# Reading a minibinder interface on a Helicobacter STAS domain protein

The target was a STAS domain-containing protein from Helicobacter, possibly just one domain of it. Its binding site was mostly helical, with a hydrophobic patch beside a charged edge.

Target sequence: MPNVFTMEGGIEDRRLSVVCTGQIRDYDEYKNFKSDLFELAETDEISHLKNKAFDVLEVKFIDSHPLPTCLIGFFLKLYERDKISVNLITNENKMLSFFIAMFLDEKLNVKLFL

Starting minibinder, 85 residues: MTIKEAAEEMIKDLEGFNEKEVAKAKKKAIKILKKIIKEKDLKKKLKLVKKLYKIIAKFSNYEGLLSGGAALAMLIVEEKNKEAQ

Folding the sequences together gives this model.
């Protein structure tokens, strides 16, 4: 089945910045999200994020709420284990509100844009 | 899935960790999950989940456990939002 979301971006000055438009609906699309992210990070394996060309991951989500919980867990793993600063930026108040209510907005630097 | 069912699934997953390095953290996490099941105040349940995140981070394969913690938090938030309507 075709992906609902699209992703584009790249690395500049040790910062991996991506724009993700659309929803990540299930576990298979979450795996596709990770695969696309690792291609943009110029790595083809999760373990390569530990020896990475970046220290900051920034993901701008456009119309992506709700995120699957496996993706939230992945971001938390990057922050807690891999010591990558994670910045999540959203166009949806509802997404920001959910992260605040879950006490995850500070860990993942969740902000609203527009 | 209910908050109780999600918490019980996490307890089941945690019981599968037999590494001595996480034995203390495992007991703490299971205790908190049992408190979440008993606690009736949704605000207090969320504060317990906040404590749970910190403990989960000590596990060697914690991505799945963090996903479970996020799912539990999301279920509690959704229930809180329904009560506010």
């Amino acid at each position: 089945m075709p992906n609902v979301f699209t992703m584009e971006g790249g690395i500049e000055d040790r910062r991996l910045s991506v724009v993700c438009t659309g929803q990540i609906r299930d576990y298979d699309e979450y795996k596709n999200f990770k695969s696309d992210l690792f291609e943009l990070a110029e790595t083809d394996e999760i373990s390569h994020l530990k020896n990475k060309a970046f220290d900051v991951l920034e993901v701008k989500f456009i119309d992506s709420h709700p995120l699957p919980t496996c993706l939230i867990g992945f971001f938390l793993k990057l922050y807690e284990r891999d010591k990558i600063s994670v910045n999540l930026i959203t166009n949806e108040n509802k997404m920001l509100s959910f992260f605040i209510a879950m006490f995850l907005d500070e860990k993942l630097n969740v902000k609203l844009f527009l | 899935m209910t908050i109780k069912e999600a918490a019980e699934e996490m307890i089941k997953d945690l019981e599968g960790f037999n590494e001595k390095e996480v034995a203390k953290a495992k007991k703490k996490a299971i205790k908190i999950l049992k408190k979440i099941i008993k606690e009736k105040d949704l605000k207090k349940k969320l504060k317990l989940v906040k404590k749970l995140y910190k403990i989960i981070a000590k596990f060697s394969n914690y991505e799945g456990l963090l996903s479970g913690g996020a799912a539990l938090a999301m279920l509690i938030v959704e229930e809180k939002n329904k009560e506010a309507q």

The patch included target Ile72, Leu76, Phe98, Met102 and Phe103, and the edge included Lys77, Glu80 and Arg81. The binder met them with its third and fourth helices and the connecting loop. All structures and binding effects here were predicted by computer, and none was measured at the bench. Each variant was made from the running best, initially the starting design.

## The two contact helices and their connecting loop

Ser67Trp replaced a serine in binder helix 4 that grazed target Thr69, Cys70 and Gly73. In predicted binding, it was a step backward from the running best. No reliable complex emerged, perhaps because tryptophan was too large to sit so near the target helix.

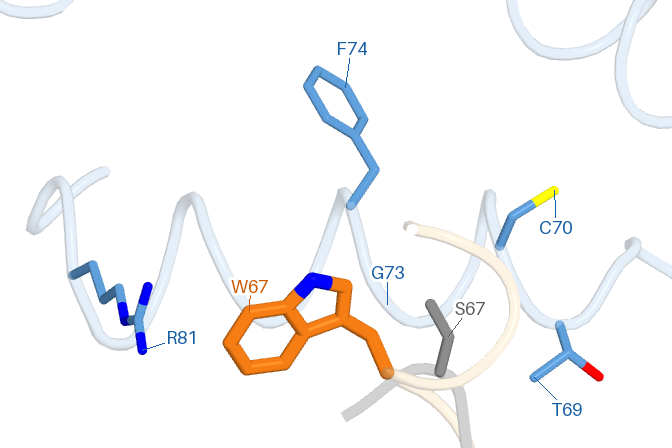
Ser67Trp near target Thr69, Cys70 and Gly73, with the old side chain gray, the new one orange and target residues blue. Throughout, dashed lines are the polar contacts of just the one model drawn; a bond that most other predictions lack is treated as absent in the text.

Tyr53Val came with Val77Tyr. Binder Tyr53, in helix 3, had hydrogen-bonded to the backbone of target Met102 and rested on Leu104, while Val77, in helix 4, lay against target Phe98 and Ala101. The pair was classed as reducing predicted affinity. Its placement was uncertain, and either swap could have contributed.

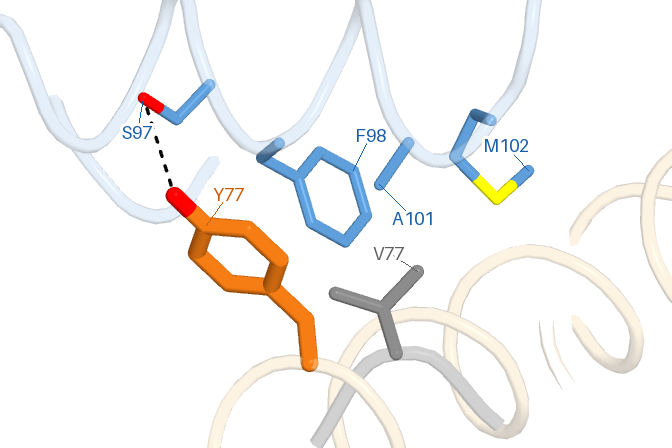
Val77Tyr beside target Phe98, Ala101 and Met102.

Phe59Arg changed the end of helix 3, where the binder's backbone hydrogen-bonded to target Arg81. Relative to the running best, it seemed to disfavor complex formation in the model. No dependable arrangement was found, though a positive charge near Arg81 may have been unwelcome.

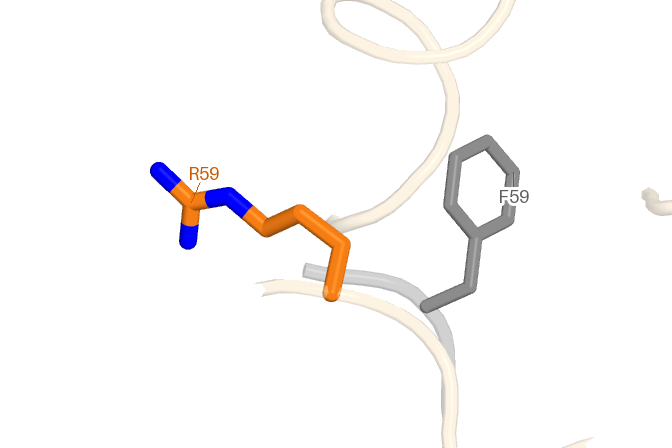
Phe59Arg laid onto the earlier design's pose, with no target residue close enough to draw.

Phe59Pro altered the same backbone partner of target Arg81. With this swap, the complex was expected to form less readily. The docking was unresolved, but proline could have distorted the helix end that presented the bond.

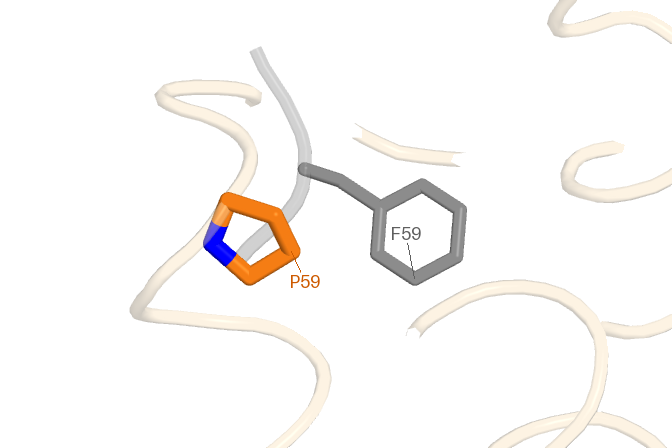
Phe59Pro, with no target residue close enough to draw.

Tyr62Trp was paired with Val77Met. The binder's loop tyrosine had lain against target Lys77 and Arg81 and bonded to their backbones, and the valine had touched target Phe98 and Ala101. For computed binding, this was a setback. Both side chains grew, so crowding was plausible, but there was no trustworthy complex to check.

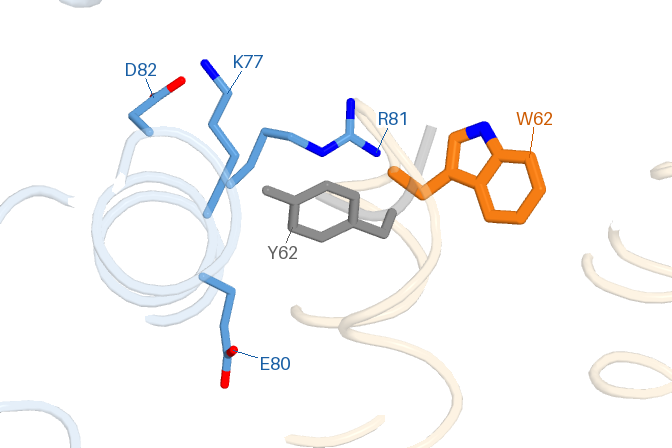
Tyr62Trp laid onto the earlier design's pose, near target Lys77, Glu80 and Arg81.

Tyr53Val alone removed the binder ring that reached target Met102 and Leu104. The prediction classed it as affinity-reducing, with no settled binding mode. Valine probably lacked the tyrosine's reach, and it offered no hydroxyl for a hydrogen bond.

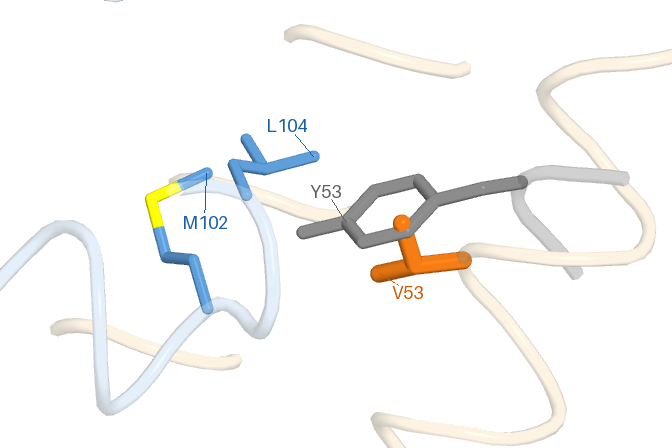
Tyr53Val beside target Met102 and Leu104.

Leu46Tyr and Glu78Arg changed a helix 3 leucine that brushed target Ala101 and Phe103, and a helix 4 glutamate that leaned on target Phe98. Together they seemed to disfavor the modelled complex. The binder could not be placed reliably, leaving the cause unclear and the starting design still the running best.

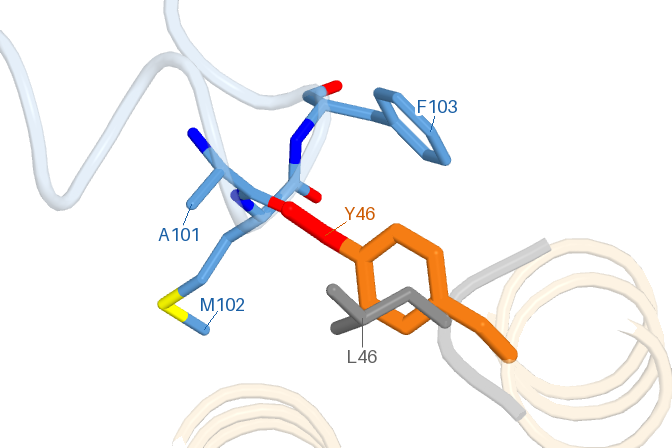
Leu46Tyr near target Ala101, Met102 and Phe103.

## Around target Leu76 and Arg81

Lys54Phe came with Leu66Phe. The helix 3 lysine had no lasting target contact, and the helix 4 leucine touched target Leu76. With both swaps, the complex was predicted to form more readily, and both were carried forward. Binder Phe66 spread across target Gly73, Leu76, Lys77 and Glu80, while Phe54 only skimmed target Lys107. A flat ring plausibly suited the space left by the glycine, although neither swap was tested alone.

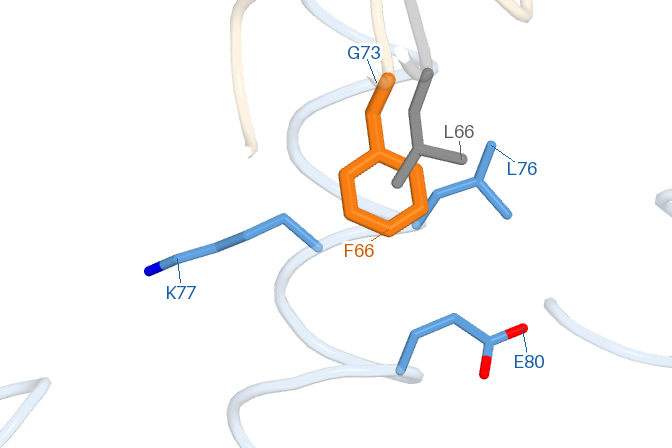
Leu66Phe against target Gly73, Leu76, Lys77 and Glu80.

Phe59His replaced the binder phenylalanine whose backbone bonded to target Arg81. In predicted binding, it was a large improvement and became the running best. His59 itself hardly met Arg81, but binder Asn61 gained a hydrogen bond to that arginine. A smaller, polar, mostly neutral ring may have let the loop settle in a way that phenylalanine, arginine and proline did not.

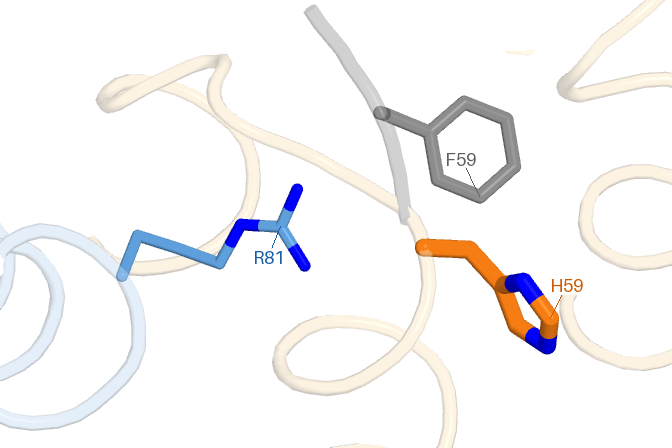
Phe59His near target Arg81, with the old binder laid onto the new pose.

## The hydrophobic patch and the supporting scaffold

Leu46Tyr was combined with Ala71Leu. Binder Leu46 now rested on target Phe103, and Ala71, in helix 4, on target Thr69. The variant was classed as sharply reducing predicted affinity. Both positions kept those partners, but Tyr46 took over the bond to the target's Met102 backbone from binder Tyr53, which moved from target Leu104 to Leu76. Binder Glu78 also lost target Phe98. The added bulk may have unseated the helices.

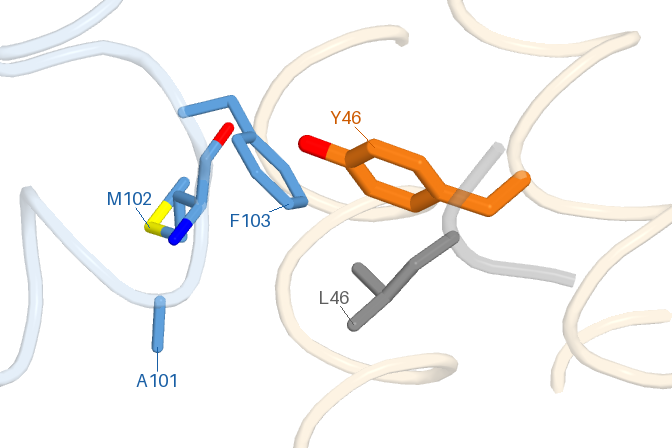
Leu46Tyr beside target Ala101, Met102 and Phe103.

Met74Val and Val77Phe changed helix 4, where the methionine spanned target Thr69, Phe98 and Met102 and the valine met Phe98 and Ala101. Relative to the running best, they seemed to strongly disfavor modelled binding. Val74 no longer reached Met102, while Phe77 found no new partners. The bond from binder Tyr53 to Met102 and the contact from binder Glu78 to Phe98 also vanished, suggesting a poorer fit across the patch.

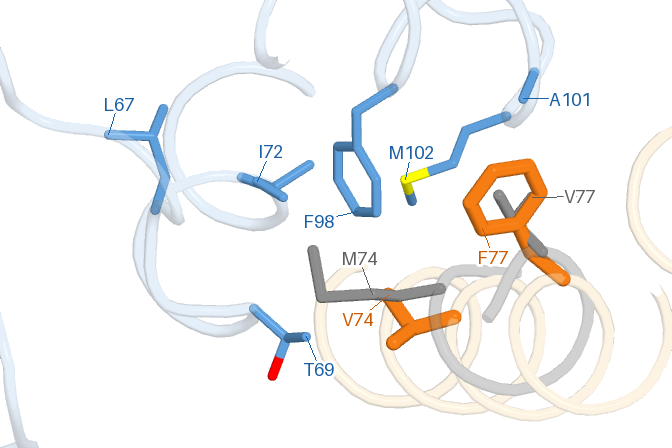
Met74Val and Val77Phe among target Thr69, Phe98, Ala101 and Met102.

Leu46Phe and Ala57Tyr both lay in helix 3. The leucine touched target Phe103, and the alanine sat against target Glu80 with its backbone bonded to Arg81. With these swaps, the complex was expected to form far less readily. No convincing docking emerged, possibly because one or both rings lacked room.

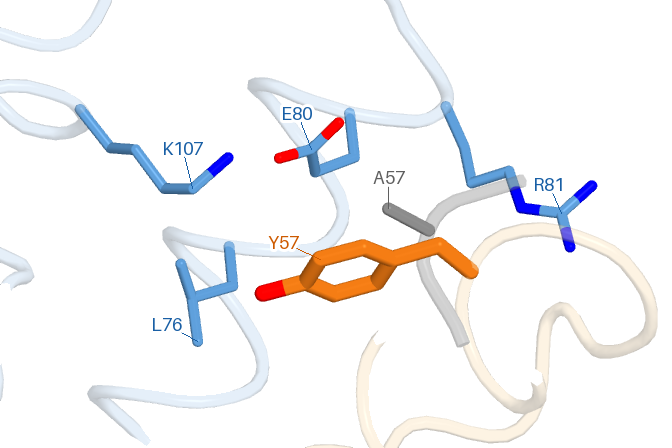
Ala57Tyr near target Leu76, Glu80, Arg81 and Lys107.

Lys20Pro, in a binder loop, came with Gly69Ile in helix 4. Neither old residue consistently touched the target. In computed binding, the pair improved on the running best, and both were kept. The new residues also made no steady contact, but binder Tyr53 traded its bond to target Met102 for one to Glu80 and settled against Leu76 and Glu80, while binder Met74 let go of Met102. The benefit was presumably indirect, perhaps through a stiffer loop or a better-packed helix.

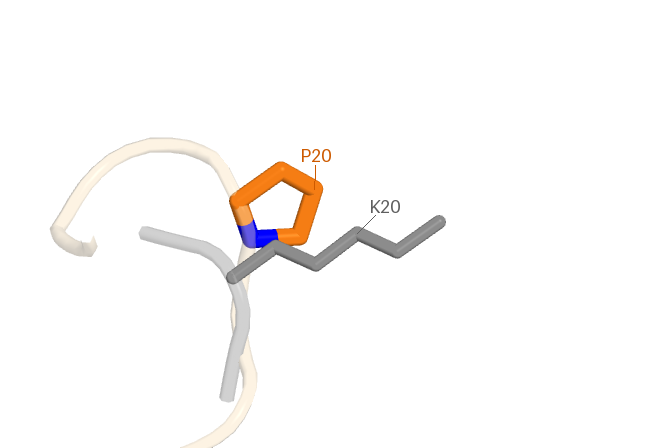
Lys20Pro, with no target residue close enough to draw.

## The charged edge and its neighbors

Tyr53Phe removed the hydroxyl from a binder residue that now touched target Leu76, Glu80 and Lys107 and hydrogen-bonded to Glu80. The prediction classed it as strongly affinity-reducing. Phe53 held no steady contact, the binder shifted, and its Glu63 moved away from target Phe74 and Glu45. The hydroxyl probably helped anchor the whole arrangement.

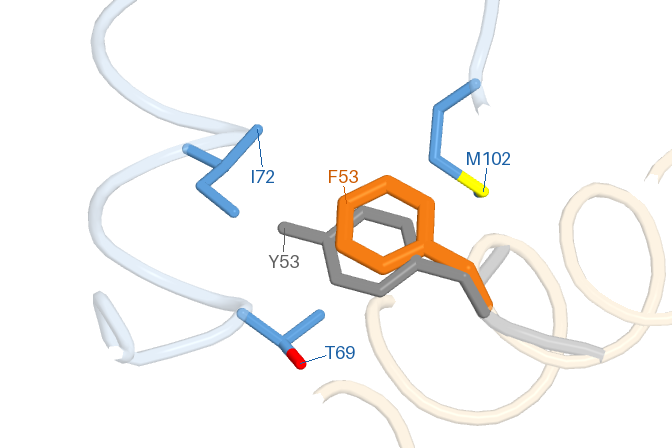
Tyr53Phe with target Thr69, Ile72 and Met102, the old binder laid onto the new pose.

Asn61Lys was paired with Glu63Asp. The loop asparagine had touched and bonded to target Arg81. Binder Glu63, in helix 4, had a hydrogen bond to target Tyr30, a salt bridge to Lys34 and contact with Phe74, while lying near the like-charged Glu45. The pair seemed to disfavor complex formation in the model. Lys61 lost hold of the target, and Asp63 turned to target Lys77 and Arg81, forming a salt bridge with the latter as nearby backbone bonds reshuffled. Aspartate may have been too short for the old partners, or lysine repelled by Arg81.

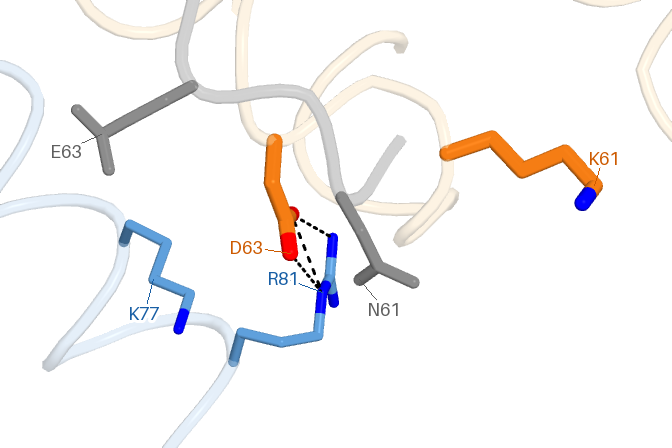
Glu63Asp and Asn61Lys near target Lys77 and Arg81, with the old binder laid onto the new pose.

His59Asp and Phe66His changed a binder histidine that grazed target Arg81 and a ring that covered target Gly73, Leu76, Lys77, Glu80 and Arg81. The complex was predicted to form much less readily. Its geometry was unresolved. Losing the broad hydrophobic contact was a plausible cause, though the aspartate could also have mattered.

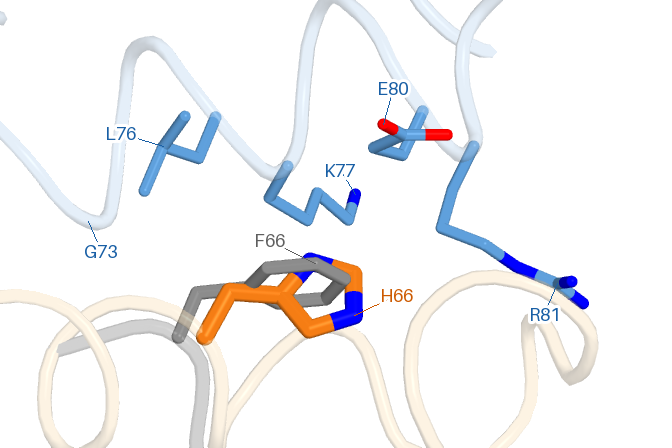
Phe66His laid onto the earlier design's pose, near target Gly73, Leu76, Lys77, Glu80 and Arg81.

Leu46Ile and Tyr53Asn altered the binder's contact with target Phe103 and its link to target Leu76, Glu80 and Lys107, respectively. In predicted binding, this was a long step backward. Ile46 kept Phe103, but Asn53 only brushed Leu76, the binder moved, and its Glu78 left target Phe98. Polarity without tyrosine's length was apparently insufficient, although the swaps were not separated.

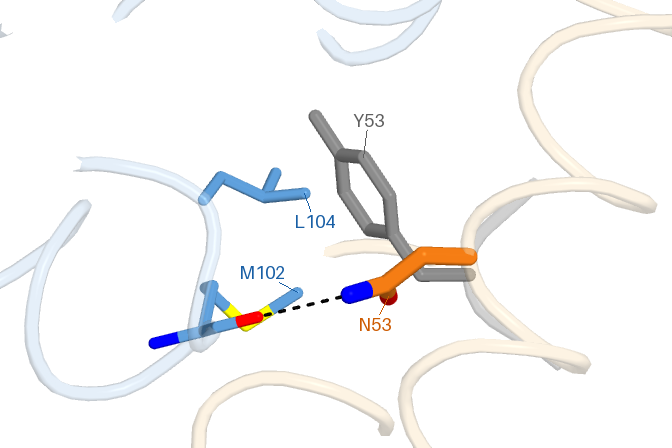
Tyr53Asn with target Met102 and Leu104, the old binder laid onto the new pose.

Ser60Tyr changed a binder loop residue whose backbone bonded to target Arg81. It was classed as roughly neutral for predicted affinity and was not kept. The backbone bond survived, while binder Asn61 switched its hydrogen bond from target Arg81 to Lys77. The side chain at position 60 probably mattered little because the backbone made the contact.

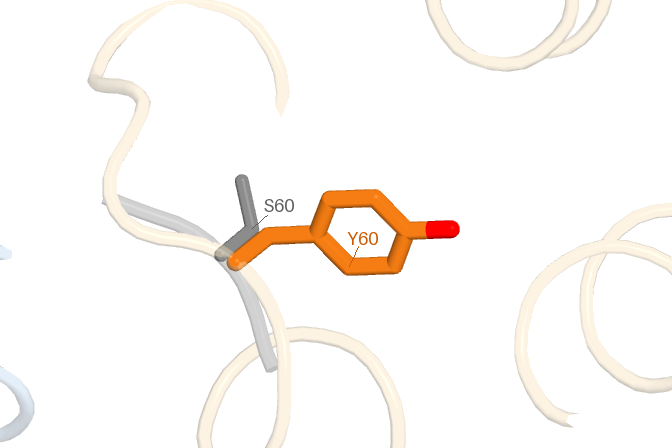
Ser60Tyr, with no target residue close enough to draw.

Ala57His came with Glu78Asn. The binder's alanine had touched target Glu80 and bonded through its backbone to Arg81, and its glutamate had rested on target Phe98. Relative to the running best, the pair seemed to disfavor the computed complex. His57 touched and hydrogen-bonded to Glu80 but lost the Arg81 bond, Asn78 kept Phe98, and binder Glu63 gained contact with target Lys77. The new contacts may not have repaid the lost backbone bond.

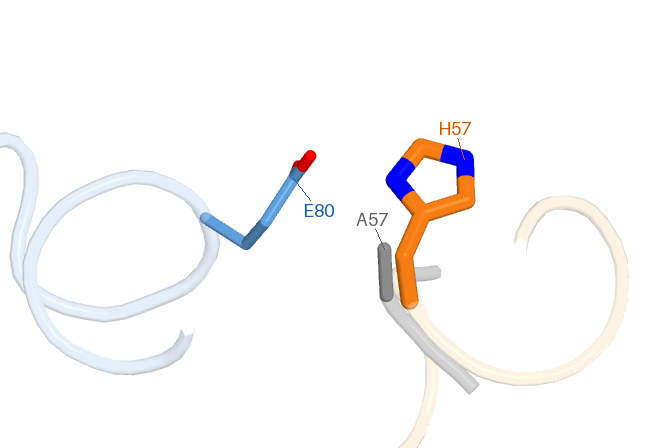
Ala57His beside target Glu80.

## The interface as a whole

The overall best carried Lys20Pro, Lys54Phe, Phe59His, Leu66Phe and Gly69Ile, and was predicted to bind far better than the start.

Its sequence: MTIKEAAEEMIKDLEGFNEPEVAKAKKKAIKILKKIIKEKDLKKKLKLVKKLYFIIAKHSNYEGLFSGIAALAMLIVEEKNKEAQ

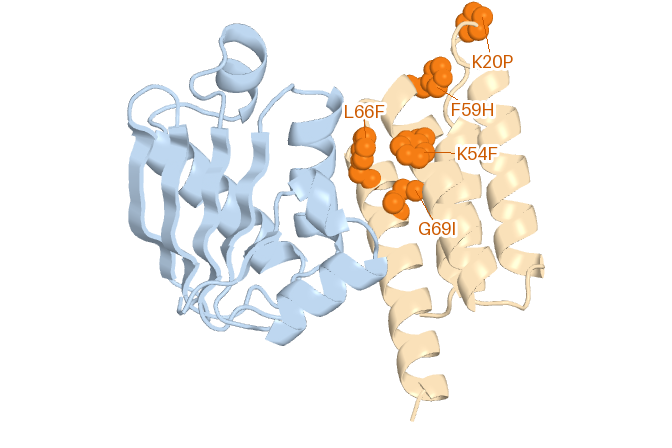
The whole final complex, with the target pale blue, the binder pale orange and side chains that differ from the start as orange spheres.

On the hydrophobic patch, the predictions favored small and medium nonpolar binder side chains: Leu46 on target Phe103, Ala70 and Ala71 by target Thr69, and Met74 and Val77 around target Phe98. Toward the charged edge, they favored a broad hydrophobic ring at binder position 66 and a tyrosine at 53, whose hydroxyl reached target Glu80.

Around the binder's loop, they favored histidine at 59, a small residue at 57, and Asn61 joining the backbone in holding target Arg81, with binder Glu63 reaching target Tyr30 and Lys34. Binder Pro20 and Ile69 helped as a pair without steady target contact, and position 60 tolerated tyrosine.

The predictions argued against replacing binder Tyr53, putting tryptophan at 67, or putting arginine or proline at 59. Bulkier residues at 46, 57, 71 and 77 also looked worth avoiding, though that evidence came only from paired swaps.